The target was a Nudix hydrolase domain-containing protein from Gammaproteobacteria.

Target sequence: MRTRRSARLLILNASHNLLLFRFVHTQDALAGHAYWATPGGGVEEGESFEQAALRELYEETGIRRNDPGPSRRERCFVMTLPSGERVQAHERFFIINVSGDEIDTLGWSENEKSVIASYYWWSISALNATTETVYPDNLVEMLTSMDSDSSGK

Starting minibinder sequence: SKREEIIAEFESLMEDFARQVKENGNKDLLLEIMYDFYAYFSDKMKDAGVSKEEFNALILKWYKKIQ

The predicted pose of the binder on its target:
Amino acid sequence: MRTRRSARLLILNASHNLLLFRFVHTQDALAGHAYWATPGGGVEEGESFEQAALRELYEETGIRRNDPGPSRRERCFVMTLPSGERVQAHERFFIINVSGDEIDTLGWSENEKSVIASYYWWSISALNATTETVYPDNLVEMLTSMDSDSSGK
Amino acid sequence: SKREEIIAEFESLMEDFARQVKENGNKDLLLEIMYDFYAYFSDKMKDAGVSKEEFNALILKWYKKIQ
Repeated sequence: MRTRRSARLLILNASHNLLLFRFVHTQDALAGHAYWATPGGGVEEGESFEQAALRELYEETGIRRNDPGPSRRERCFVMTLPSGERVQAHERFFIINVSGDEIDTLGWSENEKSVIASYYWWSISALNATTETVYPDNLVEMLTSMDSDSSGK
Repeated sequence: SKREEIIAEFESLMEDFARQVKENGNKDLLLEIMYDFYAYFSDKMKDAGVSKEEFNALILKWYKKIQ
């Protein structure tokens, strides 16, 4: 059974707003549909989750760090693909605190440039109020839980 | 017919997929898995005489249902 490993980034600015990327489908059944998602991506062969978190952080935002901190949330589950293949998904979430809102998009691949339409810094209240599609779907719960876990420490 | 059989197969697998998403509480991989569905069924739908427009409507129907 093959494992898909991903590092996801919860990037928070000084105002505690979360960075999300807006994606617009262009060339499939979902063309014209949009959604918001956390930065991040797959862990490459020979790469740790931490290394992938730092690589994706740099590639998608231009921000360089030597240490992403500990992962704050982990999810592991099994999905069955249409082919009948079973795939284990293993995701780790990292909190990255930044002091400013500047994003350097020069590291985006040609594919990312074709599907990433914009980015925005979302407050928790805006995330609760939005009718737009946002991934992951438990994002407010994750952020609120992590704040409680680290509050005052 | 081949057309009815492939549409029934697609809907059966999408129902199983929707159930797996609900049980695991994880809609986050929805789009990645939807590409796998598209790749798996694209040629099969075409070979069975299901138009691209009809296939796209099936994909969109299930995408919205899983949201």

Every structure and outcome here came from computational prediction, and none was measured.

The first candidate, p.Tyr35Arg, was set against the starting design, our baseline, and its predicted binding was indistinguishable. The swap put a positive charge in place of an aromatic ring on the binder's second helix. Neither design could be placed reliably on the target, so there were no contacts to compare.

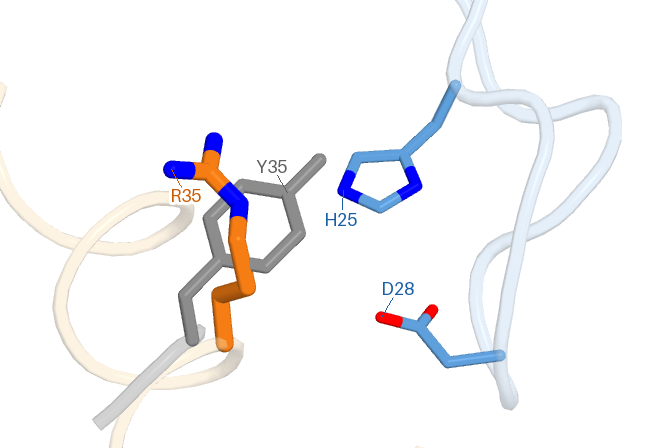
Here is p.Tyr35Arg, with the old side chain gray, the new one orange, and target His25 and Asp28 blue. These views use one predicted model apiece and draw its polar contacts as dashes; some don't hold up in repeat predictions, and the text doesn't count them.

In this model, p.Leu29Gln/p.Tyr35Asn appeared to leave the binder no better or worse at binding. Both swaps put polar amides on the second helix. The binder's placement remained uncertain, and the baseline stood.

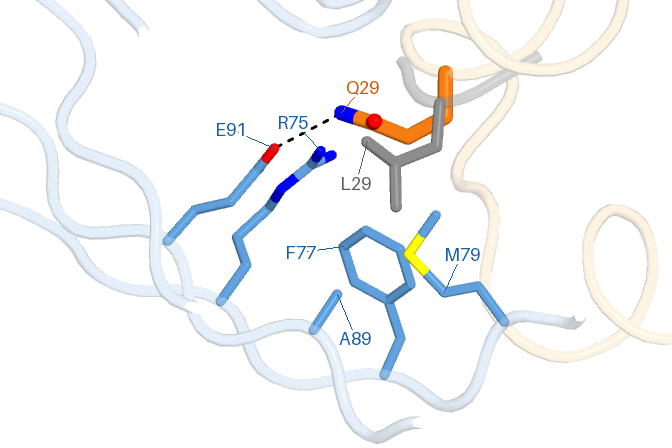
This is p.Leu29Gln with target Arg75, Phe77 and Met79.

Introducing p.Asn26Gln/p.Glu32Ser left predicted affinity about unchanged. Contacts could now be read: binder Gln26 rested against target Phe77, and binder Ser32 just grazed target Arg4. They brought no clear advantage, and neither swap was kept.

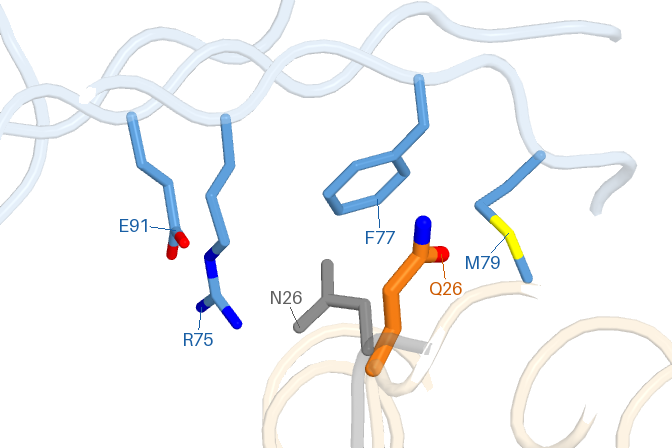
Target Arg75, Phe77 and Met79 appear with p.Asn26Gln.

Seemingly, the predicted affinity of p.Gln20Tyr/p.Asn24Ile/p.Tyr40Val was lower than the baseline's. Two amides on the first helix became more hydrophobic, while the second helix lost a ring. With neither design reliably docked, contacts could not explain the decline.

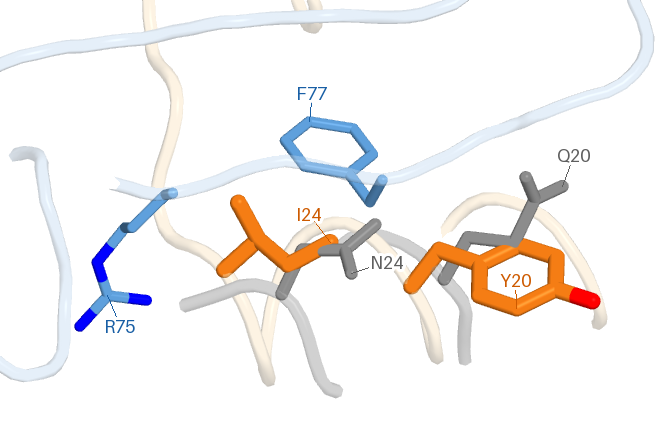
Here are p.Gln20Tyr/p.Asn24Ile and target Arg75 and Phe77, with the old binder overlaid on the new pose.

I'd call p.Asn26Leu/p.Asp36Val a predicted winner for binding. The binder settled into a defined position, with its Leu26 against target Phe77 and its Val36 against target Pro82. Nonpolar side chains plausibly suited those rings, though the two second-helix swaps came together and I can't divide the credit. This candidate became the baseline.

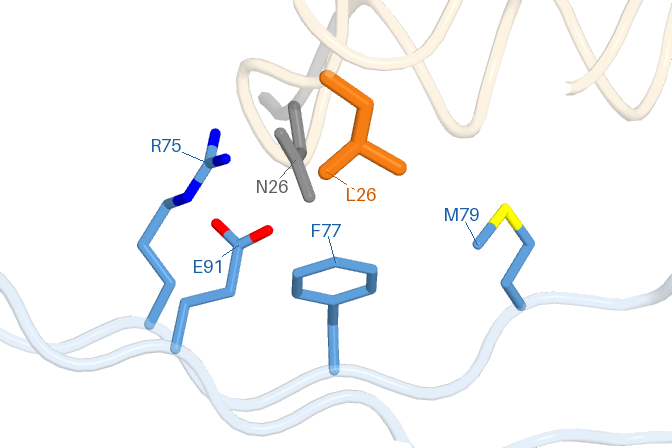
This view shows p.Asn26Leu with target Arg75, Phe77 and Met79.

After p.Leu13Asn/p.Tyr35Arg, modelled binding deteriorated. In the baseline, Leu13 on the binder's first helix had touched target Pro82, while binder Tyr35 had hydrogen-bonded to target His25 and lain against it and target Asp28. The candidate had no dependable placement. Perhaps disturbing both patches was more than this interface could bear, but either swap could have been responsible.

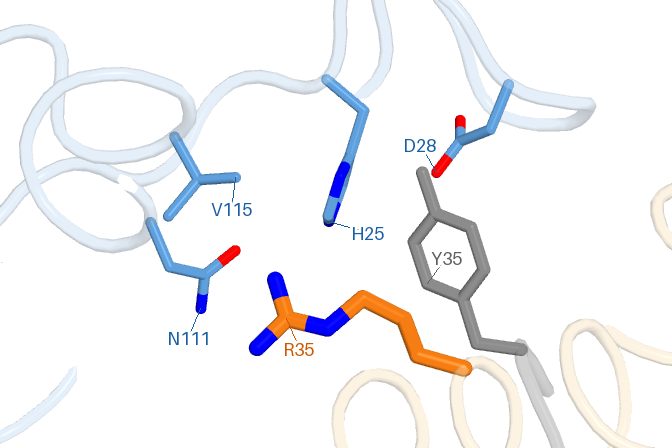
Here is p.Tyr35Arg with target His25, Asp28, Asn111 and Val115.

The p.Phe37Tyr candidate was compared with the baseline, and their computed binding was much the same. Either ring, on the binder's second helix, leaned on target Pro82. The added hydroxyl made no new contact, which may explain the tie, and phenylalanine stayed.

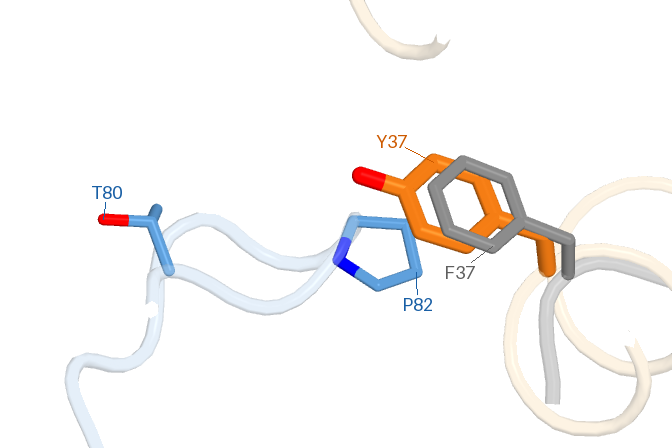
Target Thr80 and Pro82 are drawn with p.Phe37Tyr.

In this model, p.Lys27Tyr/p.Glu32Lys appeared to leave the binder worse at binding. Binder Lys27 had lain against target Tyr135 and Asp137, its backbone hydrogen-bonded to that tyrosine, and binder Glu32 had formed a salt bridge with target Arg4. The swaps removed a positive charge near an acid and added one near an arginine. Either might have hurt, but the candidate's position was too uncertain to tell.

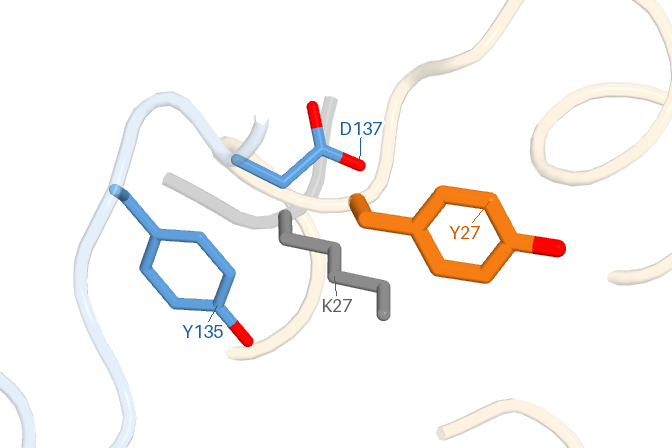
This is p.Lys27Tyr with target Tyr135 and Asp137.

Introducing p.Val36Tyr decreased the binder's predicted affinity. Its compact valine had sat against target Pro82, whereas with tyrosine no reliable arrangement emerged. I'd infer that the large ring was hard to accommodate there. The baseline kept its valine.

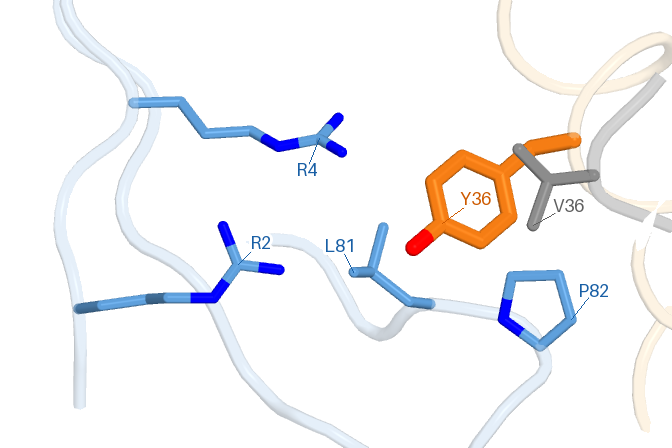
Here is p.Val36Tyr with target Arg2, Arg4, Leu81 and Pro82.

Seemingly, the computed affinity of p.Asn24Gln/p.Glu32Met was far higher than the baseline's. Binder Asn24 had touched target Phe77. Glutamine, one methylene longer, kept that contact and also reached target Val78, hydrogen-bonding to its backbone. At binder position 32, the salt bridge to target Arg4 gave way to methionine nestled against target Tyr35 and Tyr135, a natural setting for a flexible, nonpolar side chain. Either swap, or both, could have driven the gain.

Other contacts shifted too. Binder Gln20 gained a hydrogen bond to target Thr80, and binder Asp28 gained one to the backbone of target Asp137, although that brought like charges close. Binder Gly25 lost its backbone hydrogen bond to target Arg75, and binder Lys27 let go of target Tyr135. Both swaps were carried forward.

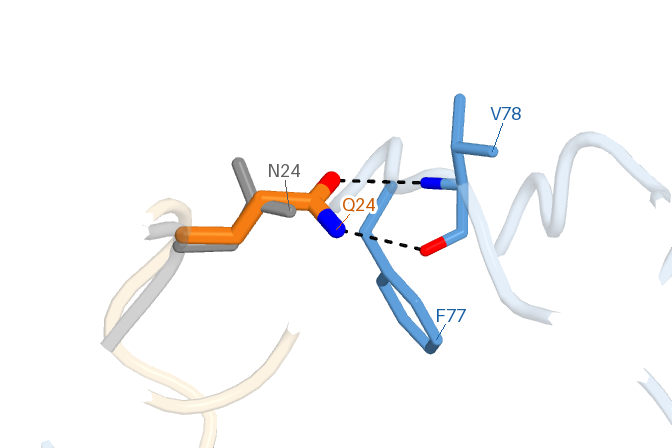
Target Phe77 and Val78 appear with p.Asn24Gln, the old binder superimposed on the new pose.

I'd call p.Asp28Arg/p.Lys52Tyr a loser for predicted binding, by a wide margin. Binder Asp28 had made a salt bridge with target Arg75, whereas Lys52, on the binder's third helix, had no consistent partner. The candidate no longer docked convincingly. I suspect the charge reversal, which would set arginine against arginine, though the pair did not isolate it.

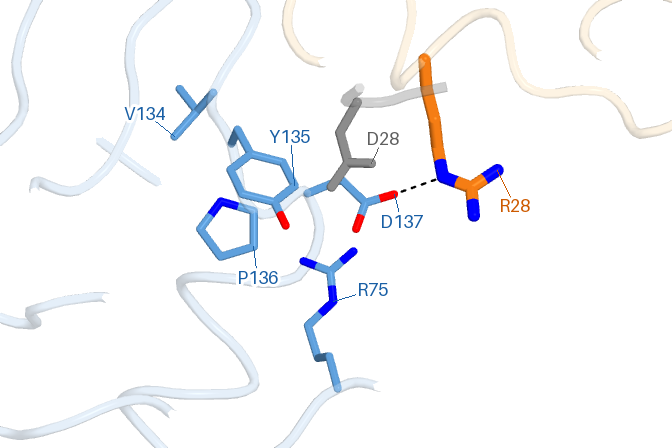
This view shows p.Asp28Arg with target Arg75, Tyr135 and Asp137.

After p.Tyr35Arg was made on the current baseline, predicted binding improved. The binder's tyrosine had touched target His25 and Leu30. Arginine lay along target His25 and Val115 and hydrogen-bonded to the target's own Tyr35. Hydrogen bonds also appeared from the backbone of binder Leu31 to target His25, and from binder Tyr38 and Asn56 to the target backbone at Gln27 and Ala29, respectively.

Remember that this same swap made no difference in the starting design. Its long side chain probably helped only once other contacts held the helix in place. It now joined the baseline.

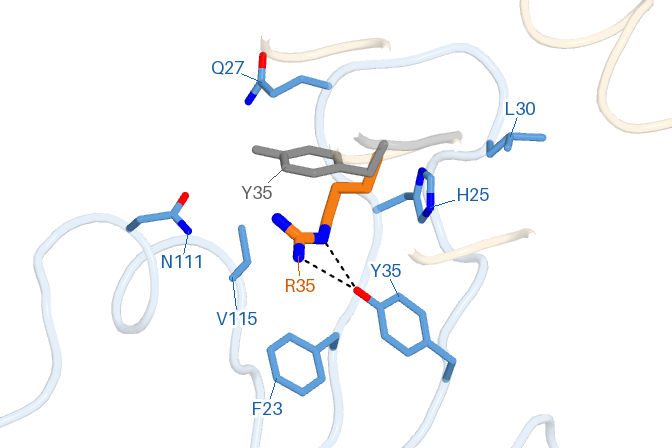
Here is p.Tyr35Arg with target His25, Leu30, Tyr35 and Val115.

The p.Asp28Tyr candidate was set against that baseline, and its modelled binding was far inferior. The binder's new tyrosine hydrogen-bonded to target Arg75 and pressed against it and target Tyr135, Pro136 and Asp137. But the aspartate's salt bridge to that arginine was gone, as was its hydrogen bond to the backbone of target Asp137. Apparently, broader packing could not replace those polar interactions, even with the neighbouring like charges relieved.

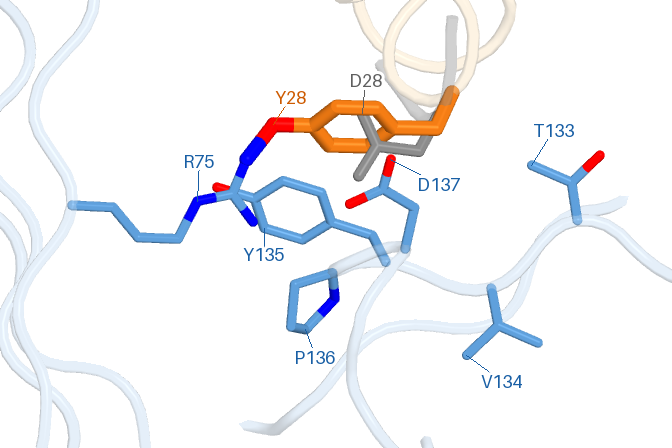
Target Arg75, Tyr135, Pro136 and Asp137 are drawn with p.Asp28Tyr.

In this model, p.Leu26Met/p.Asn56Gln/p.Tyr63Leu appeared to leave the binder much worse at binding. Binder Leu26 had rested on target Phe77. On the binder's third helix, Asn56 had touched target Asp28 and Ala29, bonding to the latter's backbone, and binder Tyr63 had covered target Leu30 and His33. Altered reach or a missing ring might have spoiled these fits, but without a trustworthy complex I can't single out a swap.

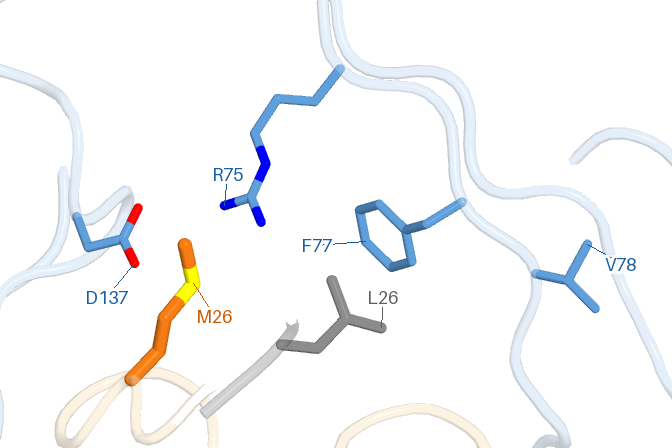
This is p.Leu26Met with target Arg75, Phe77 and Val78, the candidate overlaid on the earlier design's pose.

Introducing p.Leu13Phe/p.Asn56Leu sharply decreased expected affinity, and the binder's placement became uncertain. Phenylalanine added bulk where binder Leu13 had met target Pro82. Leucine lacked the amide with which binder Asn56 had bonded to the backbone of target Ala29. Both candidates that replaced this asparagine fared badly, suggesting that it mattered, though neither changed it alone.

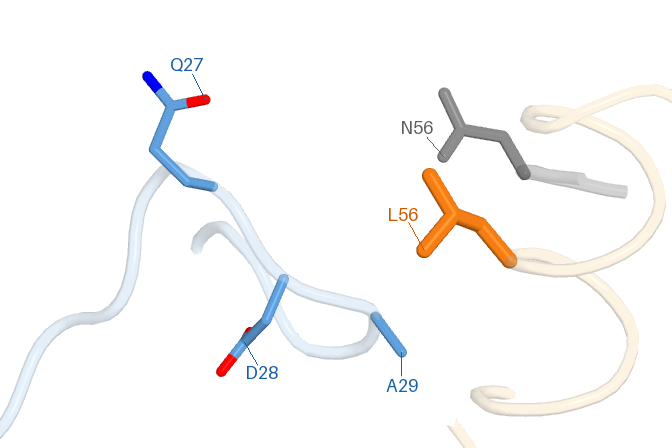
Here is p.Asn56Leu with target Gln27, Asp28 and Ala29.

Seemingly, the predicted affinity of p.Leu13Asn/p.Gln20Asp/p.Val36Asp was higher than the baseline's. Where leucine had leaned on target Pro82, binder Asn13 hydrogen-bonded to that proline's backbone and touched target Gly84. Binder Asp20 preserved glutamine's contact with target Met79 and its hydrogen bonds to target Thr80, and added a salt bridge with target Arg86.

Binder position 36, now back to its starting aspartate, only brushed target Pro82, but binder Phe41 came against that ring, and binder Asp16 met target Thr80. The new polar contacts may have outweighed any lost packing, although no swap was tested alone. All three were kept.

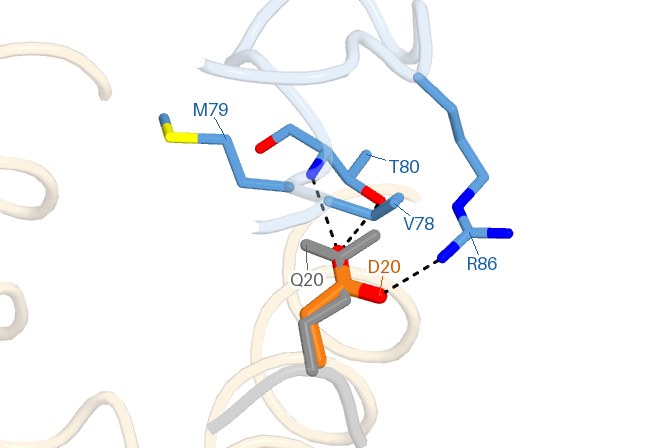
This view shows p.Gln20Asp with target Met79, Thr80 and Arg86.

That candidate was the best overall, with a confidently modelled interface and far better predicted binding than the start. It differed from the start by p.Leu13Asn/p.Gln20Asp/p.Asn24Gln/p.Asn26Leu/p.Glu32Met/p.Tyr35Arg.

Final sequence: SKREEIIAEFESNMEDFARDVKEQGLKDLLLMIMRDFYAYFSDKMKDAGVSKEEFNALILKWYKKIQ

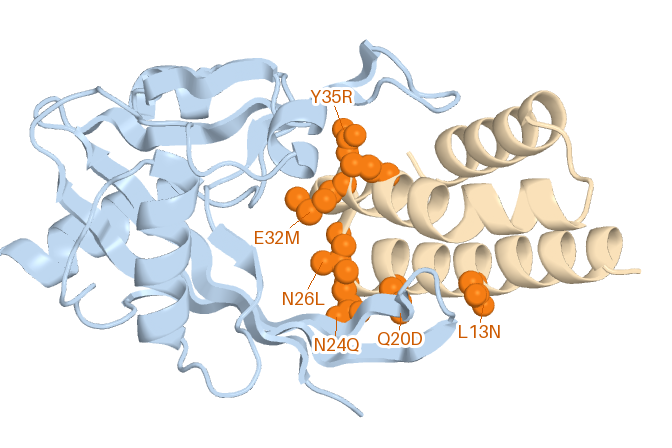
The whole final complex shows the target in pale blue, the binder in pale orange, and side chains that differ from the start as orange spheres.

So what did this target want? On the binder's first helix, the predictions favored polar side chains able to reach the target's backbone: Asn13, Asp20 and Gln24, with the acid also pairing with target Arg86. On the second helix, they favored nonpolar side chains against rings, with binder Leu26 and Leu29 on target Phe77, binder Met32 on target Tyr35 and Tyr135, and the binder's aromatics at 37, 40 and 41 on target Pro82. From the third helix, binder Asn56, Ile59 and Tyr63 held the target loop around Ala29 and Leu30.

The clearest evidence, from single swaps, favored aspartate at binder position 28, facing target Arg75, and arginine at binder position 35 once the surrounding interface was established. The predictions argued against a bulky tyrosine at binder positions 28 or 36 and, less certainly because other swaps came along, against a positive charge at 28 or 32 or the loss of asparagine at 56.